# Reshaping a minibinder against CheW

The target was the chemotaxis protein CheW from a Planctomycetota bacterium: MTETTSRICTFRVNGLLLGLKVSDVQEVVKSQHITPVPLAPPIVLGLVNLRGLVLPAVNLKWRIGLQSTENDCGIHVVLRHGTELISLPVDSIEDVVTLDNHRRANPPENLHLSLRDACAAAWDLGNQLLLELDPERLIRQRDSENT

The starting design was a helical minibinder of 70 residues: RISLEELFAEYLRRAAEAESEEELERVLREFWEALMERIDPIQAVYWGYNFTMEPEFQEALERLRRRRRR

Predicted complex (target, then binder):
Amino acid sequence: MTETTSRICTFRVNGLLLGLKVSDVQEVVKSQHITPVPLAPPIVLGLVNLRGLVLPAVNLKWRIGLQSTENDCGIHVVLRHGTELISLPVDSIEDVVTLDNHRRANPPENLHLSLRDACAAAWDLGNQLLLELDPERLIRQRDSENT
Amino acid sequence: RISLEELFAEYLRRAAEAESEEELERVLREFWEALMERIDPIQAVYWGYNFTMEPEFQEALERLRRRRRR
Repeated sequence: MTETTSRICTFRVNGLLLGLKVSDVQEVVKSQHITPVPLAPPIVLGLVNLRGLVLPAVNLKWRIGLQSTENDCGIHVVLRHGTELISLPVDSIEDVVTLDNHRRANPPENLHLSLRDACAAAWDLGNQLLLELDPERLIRQRDSENT
Repeated sequence: RISLEELFAEYLRRAAEAESEEELERVLREFWEALMERIDPIQAVYWGYNFTMEPEFQEALERLRRRRRR
């Protein structure tokens, strides 16, 4: 049998249902504290200490064009990117879902540009849409990617 | 073009010579901009953090805060 499914770790940010392939997720941590870095660029919220390992916390809301809120509950999805680890603050953790790859679609054309640019795929769950993020695009925004 | 280590040292000297908190902040902002012309923001954050933790930067900040209190 060939692989016909994808396993997606799901979570919410500002009410949006987002996900990452389980293979891209190192772990989920709670009660994480972000150490601010003075005048850091907007994409970076600061640094987190994960069992002695210092890794950046990415401002996911800023990256995908959402309004930042003061509602940091300390829940982070730790993402693997190459040989590095990156922390993504999220509002809540949802289920890991197993999805049929025949249902995998391109991100909707009518999404806000920053959100669409960060997506690898969309999955129709029947009652809501799951947006699968592309780890590489979360970190980098190419000069011409919005055109 | 100078190395990232040389860039760090150059900006650190400017931080040590700053005459106001506003100038120190400007030096830091310019350092961030210079870093991000060379490396992505994820790598830059380590350099920026280390810069602010250098004794020369901390001593400048403390000196300028003391001047403000007088």

The site on CheW was largely hydrophobic. A loop presented Val37, Pro38, Leu39, Ala40, Pro41, Ile43 and Val44, next to the strand residues Leu47, Val54, Pro56, Val58 and Glu84 and the helical Ile139.

The binder's second helix lay along that loop, where its Trp32 hydrogen-bonded to the backbone of target Pro38 and Leu39. Its third helix extended across the loop and strands through Ile42, Val45, Tyr46 and Tyr49.

Nothing here was measured experimentally; all structures and binding effects were computed predictions. Each mutant was built on, and compared with, the best design so far, called the template.

## 1. Glu25→Asn and Leu28→Ile

Against the template, Glu25→Asn with Leu28→Ile was predicted to lose heavily on binding. Asn25 still rested on target Leu39, but Ile28 reached only Leu39, whereas leucine had also covered target Pro38. Branching closer to the backbone may have cost that reach. The starting design remained the template.

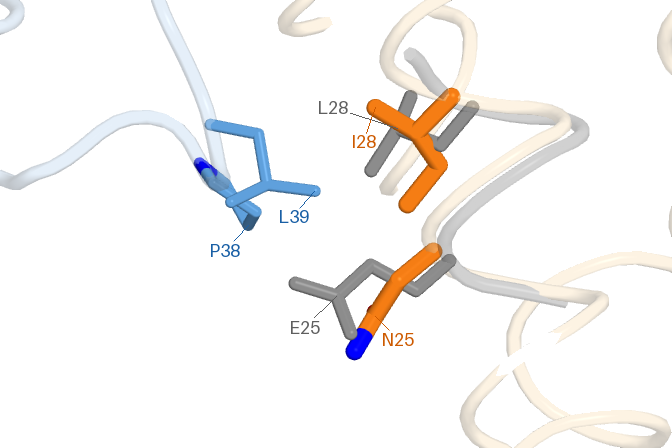
Leu28→Ile and Glu25→Asn near target Pro38 and Leu39, with old side chains gray, new ones orange and target residues blue. Dashes in these pictures mark polar contacts in a single prediction; the discussion ignores those that don't recur across predictions.

## 2. Asp40→Ser and Ile42→Phe

The predicted affinity conferred by Asp40→Ser and Ile42→Phe exceeded that of the template. Ile42, in the third helix, had touched target Pro56 and Ile139. Phenylalanine kept both and added Ile43, Val44 and Val58, although binder Gln43 lost its hydrogen bond to target Glu84.

The larger ring plausibly filled this hydrophobic patch better. Binder loop position 40 made no lasting target contact in either form, but it could have contributed indirectly. Both changes entered the template.

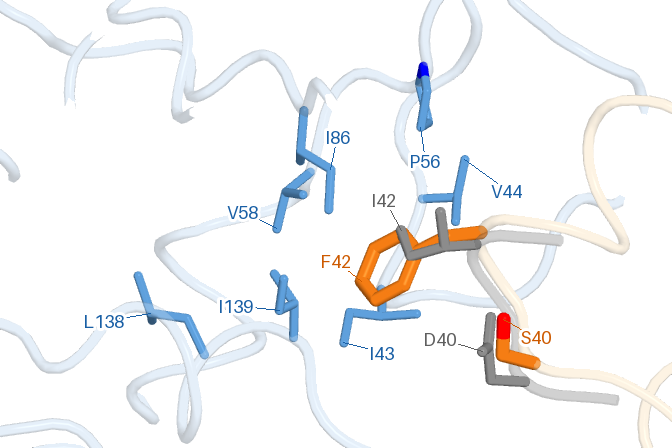
Ile42→Phe and Asp40→Ser with target Ile43, Val44, Pro56, Val58 and Ile139.

## 3. Glu25→Asn and Leu28→Tyr

The modeled complex suggested that Glu25→Asn with Leu28→Tyr greatly loosened binding. Tyr28 kept leucine's contacts and added a hydrogen bond to the backbone of target Pro38. However, binder positions 25 and 29 let go of target Leu39, and binder Trp32 lost both its bond to that residue and its contact with target Val37. The new bond apparently could not repay the disruption, and the pair was dropped.

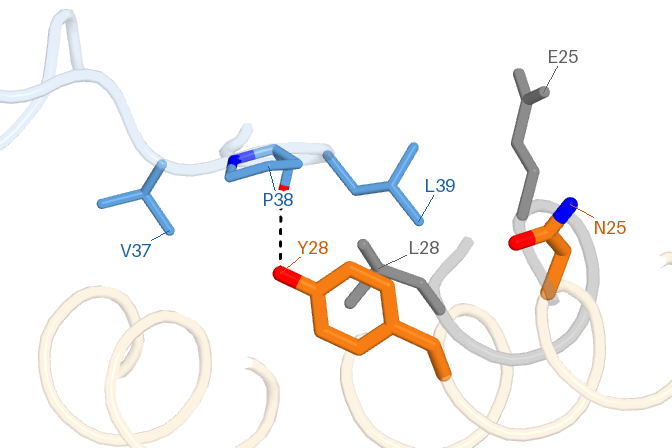
Leu28→Tyr and Glu25→Asn beside target Val37, Pro38 and Leu39.

## 4. Arg29→Gln and Val45→Leu

Arg29→Gln and Val45→Leu in the binder sharply weakened predicted binding. Gln29 only grazed target Leu39, on which arginine had rested. Leu45 kept target Val37, Val44 and Leu47 and added Gly46 and Pro56, but binder Tyr46 lost its packing against target Leu47 and Val54. A larger side chain may thus have gained contacts at its neighbor's expense. The template stood.

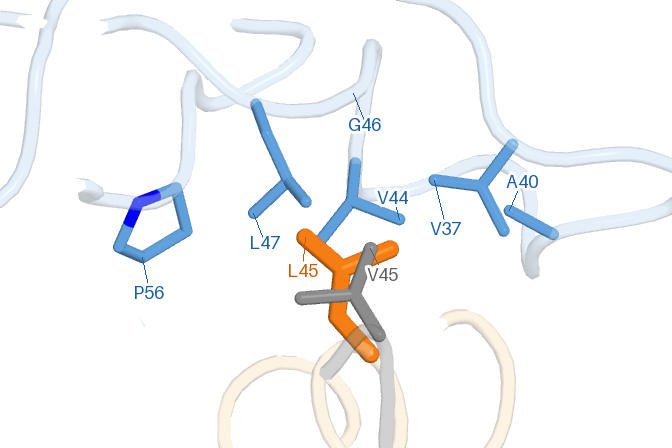
Val45→Leu among target Val37, Val44, Gly46, Leu47 and Pro56.

## 5. Trp32→Arg and Thr52→Tyr

The Trp32→Arg and Thr52→Tyr changes severely compromised predicted affinity and were discarded. The mutant could not be placed reliably on CheW, so its contacts were unknown. In the template, Trp32 had spanned the target loop from Val37 to Pro41, and Thr52 had touched target Pro38. A flexible, charged arginine was probably a poor substitute for the broad indole ring, though Tyr52 may also have hurt.

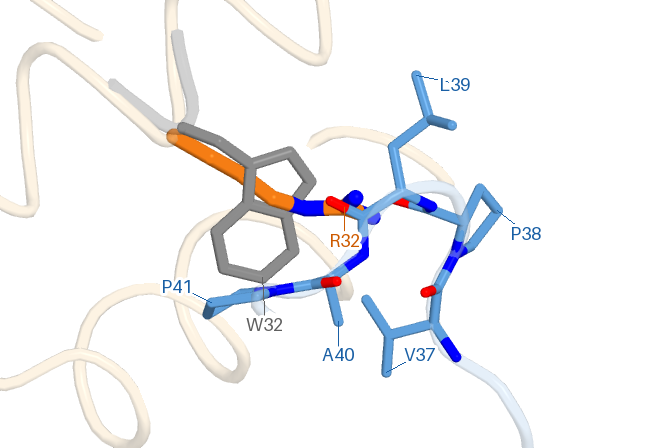
Trp32→Arg, laid onto the template's pose, with target Val37 through Pro41.

## 6. Phe42→Tyr and Gly48→Gln

Set against the template, the Phe42→Tyr and Gly48→Gln mutant showed far inferior computed binding. Tyr42 kept the ring's contacts, reached target Ile86 and hydrogen-bonded to the backbone of target Ile139. Gln48 pressed on target Val37, which glycine had only skirted, and bonded to the backbone of target Pro38.

Meanwhile, binder Trp32 lost its own bond to Pro38 and its contact with Val37, and binder Leu28 left Pro38. Glutamine may have competed with these residues for the loop. Neither change was kept.

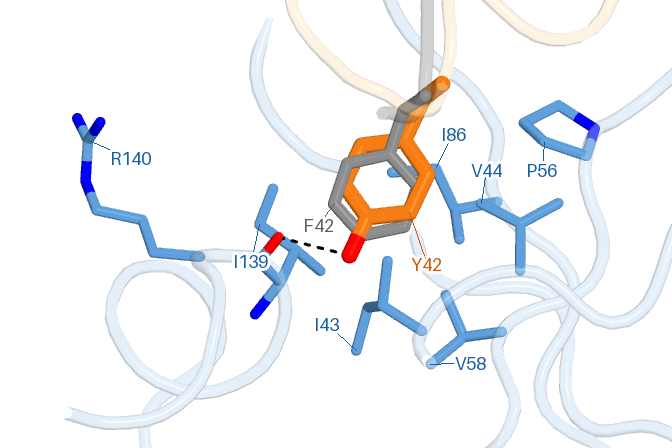
Phe42→Tyr with target Ile43, Val44, Pro56, Val58, Ile86 and Ile139.

## 7. Trp32→Leu and Val45→Tyr

Against the template, Trp32→Leu with Val45→Tyr lost by a wide margin in predicted binding. No dependable binding geometry emerged. Leucine lacked the ring and NH group that Trp32 had offered the target loop, and tyrosine may have been too bulky for valine's place among target Val37, Val44 and Leu47. The template was retained.

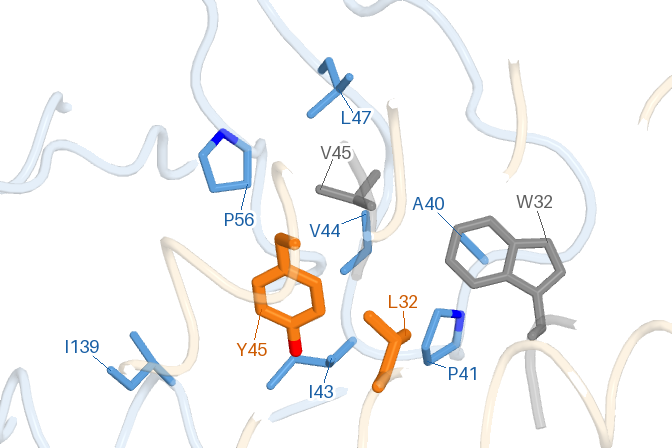
Val45→Tyr and Trp32→Leu with target Ala40, Pro41, Val44, Leu47 and Pro56.

## 8. Met36→Glu and Thr52→Met

The modeled affinity conferred by Met36→Glu and Thr52→Met trailed far behind the template's. Glu36 still met target Pro41, and Met52 added target Val37 to threonine's contact with Pro38. Yet binder Glu25 slipped off target Leu39, and binder Leu28 off Pro38. Either a charge beside nonpolar proline or crowding of the loop could have been responsible. The pair was set aside.

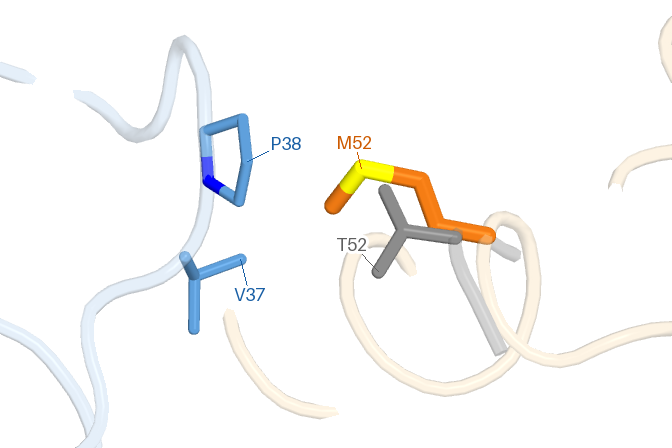
Thr52→Met beside target Val37 and Pro38.

## 9. Val45→Ile and Tyr46→Asn

The modeled complex suggested that Val45→Ile with Tyr46→Asn loosened binding. Ile45 kept the same partners as valine. Tyr46 had lain against target Leu47 and Val54 and hydrogen-bonded to the latter's backbone, whereas the short, polar asparagine scarcely reached either. Lost coverage of the strands seemed the likelier cause, and the template was unchanged.

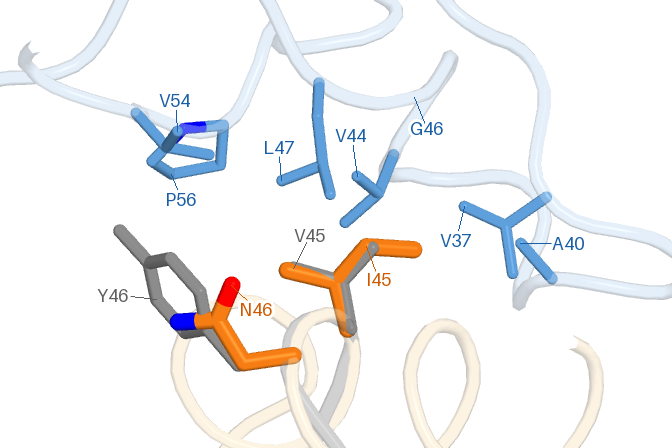
Val45→Ile and Tyr46→Asn with target Val37, Val44, Leu47 and Val54.

## 10. Tyr46→Leu and Thr52→Asn

Tyr46→Leu and Thr52→Asn in the binder's third helix greatly weakened computed binding. Asn52 preserved the contact with target Pro38, but Leu46 merely brushed target Leu47 and Val54 and lacked tyrosine's hydrogen bond. New contacts from binder Pro41 to target Gln141 and binder Val45 to target Pro56 did not rescue the mutant. Hydrophobicity alone appeared insufficient at position 46, and neither change was adopted.

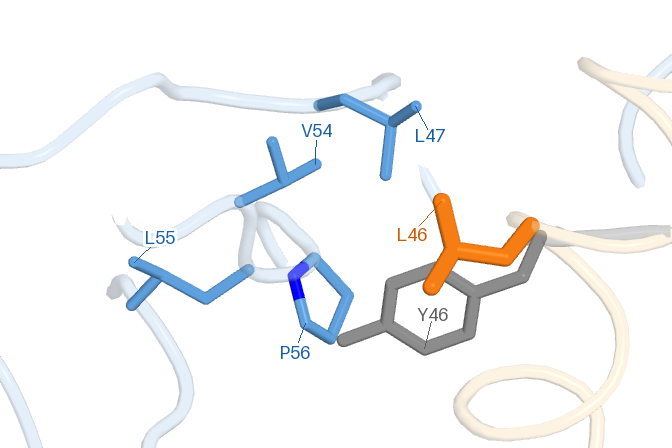
Tyr46→Leu near target Leu47, Val54, Leu55 and Pro56.

## 11. Leu28→Phe and Val45→Ala

The Leu28→Phe and Val45→Ala changes badly compromised expected affinity. Phe28 covered target Pro38 and Leu39 as leucine had. Ala45, however, hardly reached target Val37, Val44 and Leu47, probably leaving a hydrophobic hollow underfilled. Although binder Tyr46 gained target Pro56, the template stayed in place.

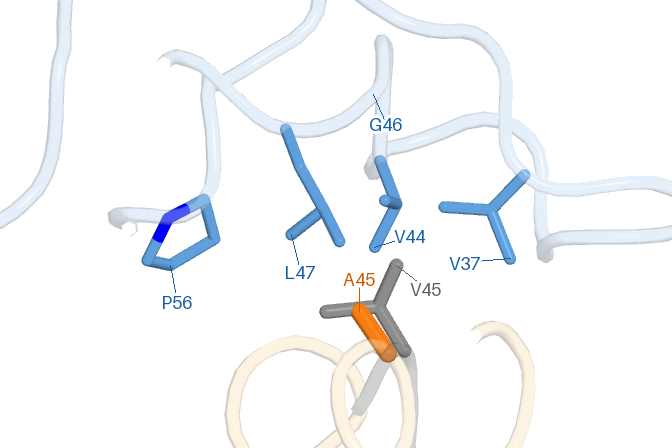
Val45→Ala among target Val37, Val44 and Leu47.

## 12. Leu28→Trp and Phe42→Val

Compared with the template, the Leu28→Trp and Phe42→Val mutant was far inferior in predicted binding and was dropped. Its placement was too uncertain for contacts to explain the result. Valine was perhaps too small for the patch around target Pro56 and Val58, while tryptophan may have crowded target Pro38 and Leu39.

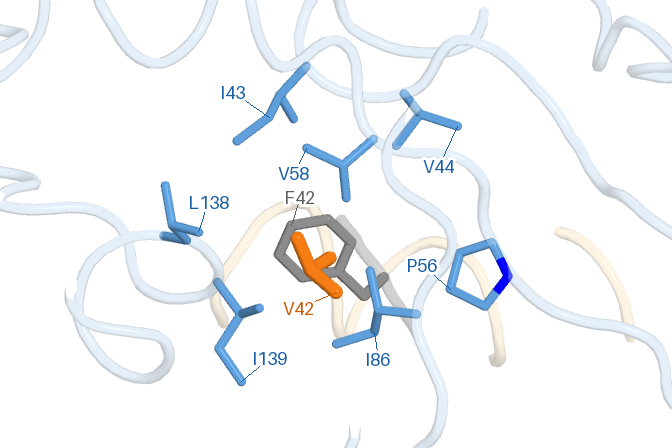
Phe42→Val with target Ile43, Val44, Pro56, Val58 and Ile139.

## 13. Pro41→Val and Val45→Thr

Against the template, Pro41→Val with Val45→Thr was expected to lose heavily on binding. Binder Val41 kept target Ile43 and added the target's own Pro41. Thr45 held target Leu47 but lost Val37 and Val44, suggesting that a hydroxyl suited this nonpolar spot poorly despite threonine's valine-like shape. Binder Phe42 also lost target Val44, and binder Arg29 lost target Leu39. The pair went no further.

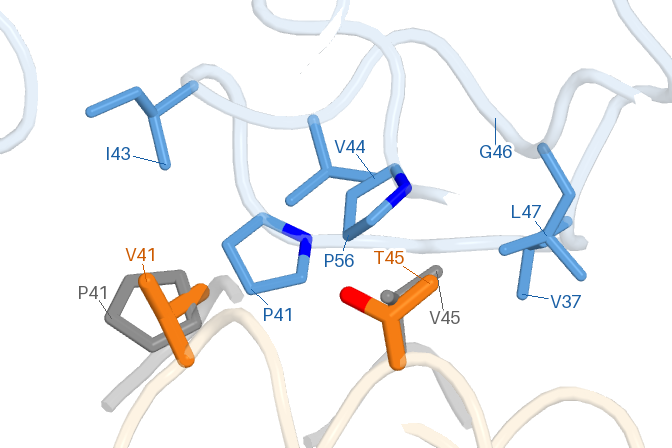
Val45→Thr and Pro41→Val with target Val37, Pro41, Ile43, Val44 and Leu47.

## 14. Pro41→Ile and Tyr46→Met

The computed affinity conferred by Pro41→Ile and Tyr46→Met fell far below the template's. The binder shifted, with Ile41 meeting target Val58 and Ile139 instead of Ile43, and Met46 retaining only packing against target Val54. Binder Phe42 traded target Ile43 and Val44 for Leu55 and Glu84, binder Ser40 bonded to Glu84, and binder Arg29 left target Leu39. This arrangement apparently matched the hydrophobic surface less well, and it was not kept.

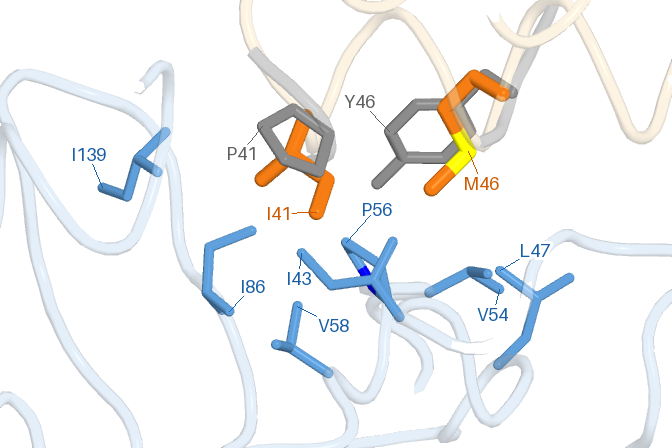
Pro41→Ile and Tyr46→Met, with the old binder laid onto the new pose, near target Ile43, Val54, Val58 and Ile139.

## 15. Met53→Gln and Phe57→Tyr

The modeled complex suggested that Met53→Gln with Phe57→Tyr tightened binding. Neither position, in the binder's third and fourth helices respectively, held a persistent target contact before or after, so contacts did not explain the gain. The more polar side chains might have acted through the binder's own structure. Both joined Ser40 and Phe42 in the template.

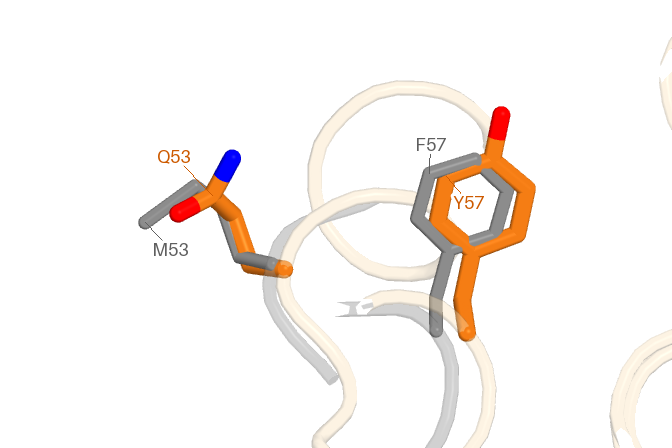
Met53→Gln and Phe57→Tyr, with no target residue near enough to be drawn.

## 16. Glu25→Trp and Tyr49→Gln

Glu25→Trp and Tyr49→Gln in the binder weakened predicted binding. Trp25 reached target Pro38 as well as Leu39, but binder Arg29 lost its hold on Leu39. Gln49 still touched target Val37 and Leu47, though a polar amide probably complemented them less well than an aromatic ring. The template was retained.

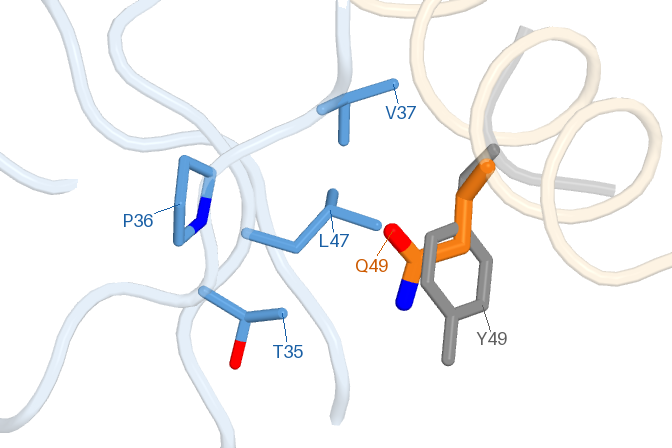
Tyr49→Gln beside target Thr35, Pro36, Val37 and Leu47.

## 17. Gln43→Asn and Tyr46→Trp

The Gln43→Asn and Tyr46→Trp changes strongly compromised modeled affinity. Binder position 43 made only glancing contact with target Glu84 either way. Trp46 stayed against target Val54 but lost the backbone hydrogen bond and the contact with target Leu47, suggesting that ring shape mattered as well as aromatic character. Both changes were discarded.

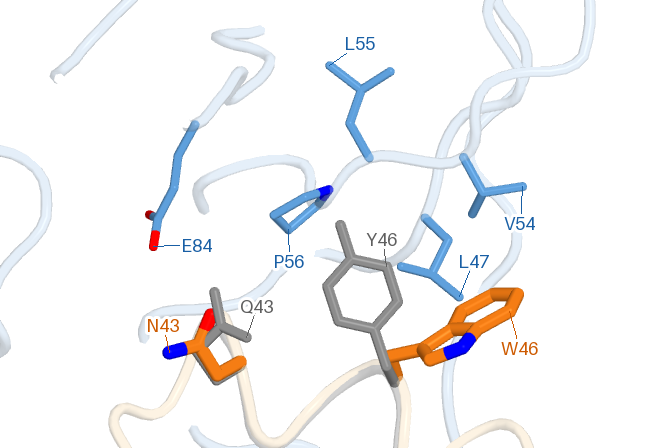
Tyr46→Trp and Gln43→Asn with target Leu47, Val54 and Glu84.

## 18. Leu28→Phe and Tyr46→Phe

Set against the template, the Leu28→Phe and Tyr46→Phe mutant was about indistinguishable in predicted binding. Phe28 retained target Pro38 and Leu39. Phe46 gave up the hydrogen bond but covered target Leu55 and Pro56 in addition to Leu47 and Val54. Broader packing may have offset the missing hydroxyl, although the two changes could also have balanced each other. The tie left the template as it was.

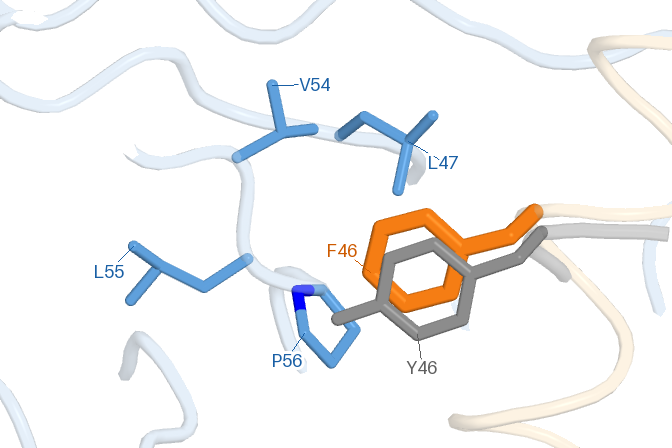
Tyr46→Phe near target Leu47, Val54, Leu55 and Pro56.

## 19. Met36→Leu and Gly48→Ala

Against the template, Met36→Leu with Gly48→Ala won on predicted binding. Leu36 kept methionine's contact with target Pro41, and Ala48, like glycine, only skimmed target Val37. Elsewhere, binder Tyr46 gained target Pro56. Alanine may have steadied the third helix without crowding the target loop, while leucine offered a less flexible nonpolar surface. Their contributions were not separated, and both were carried forward.

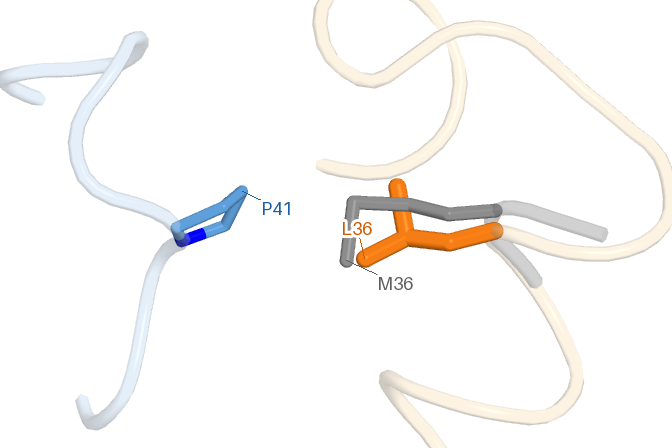
Met36→Leu beside target Pro41.

## The final design and what CheW wanted

Mutant 19 was the best design overall, with predicted binding far better than that of the starting design. It carried Met36→Leu, Asp40→Ser, Ile42→Phe, Gly48→Ala, Met53→Gln and Phe57→Tyr.

Its sequence was: RISLEELFAEYLRRAAEAESEEELERVLREFWEALLERISPFQAVYWAYNFTQEPEYQEALERLRRRRRR

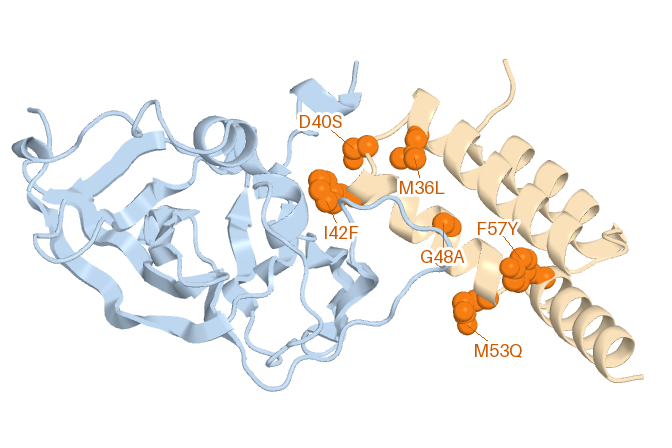
The final complex, with the target pale blue, the binder pale orange and side chains that differ from the start as orange spheres.

Because changes came in pairs, preferences at single positions remained inferences. Along the binder's second helix, the predictions favored keeping Trp32 to cover the target loop and hydrogen-bond to its backbone. Around it they favored Leu28 (with phenylalanine apparently tolerated), Arg29 against target Leu39, and a nonpolar Leu36 against target Pro41.

In the third helix, they favored phenylalanine at 42 for the patch around target Pro56 and Val58, and a compact, nonpolar valine at 45. Position 46 did best with a six-membered aromatic ring, tyrosine or phenylalanine, over target Leu47 and Val54. Binder Pro41, a small Ala48, Tyr49 and Thr52 completed this face, with Ser40, Gln53 and Tyr57 outside the steady contacts.

The predictions disfavored pairs that replaced Trp32, put a charge at 36, shrank 42, resized 45 or made it polar, or gave 46 a nonaromatic or larger side chain. They also disfavored added bulk or hydrogen bonds that came at the cost of the binder's existing grip on target Val37, Pro38 and Leu39.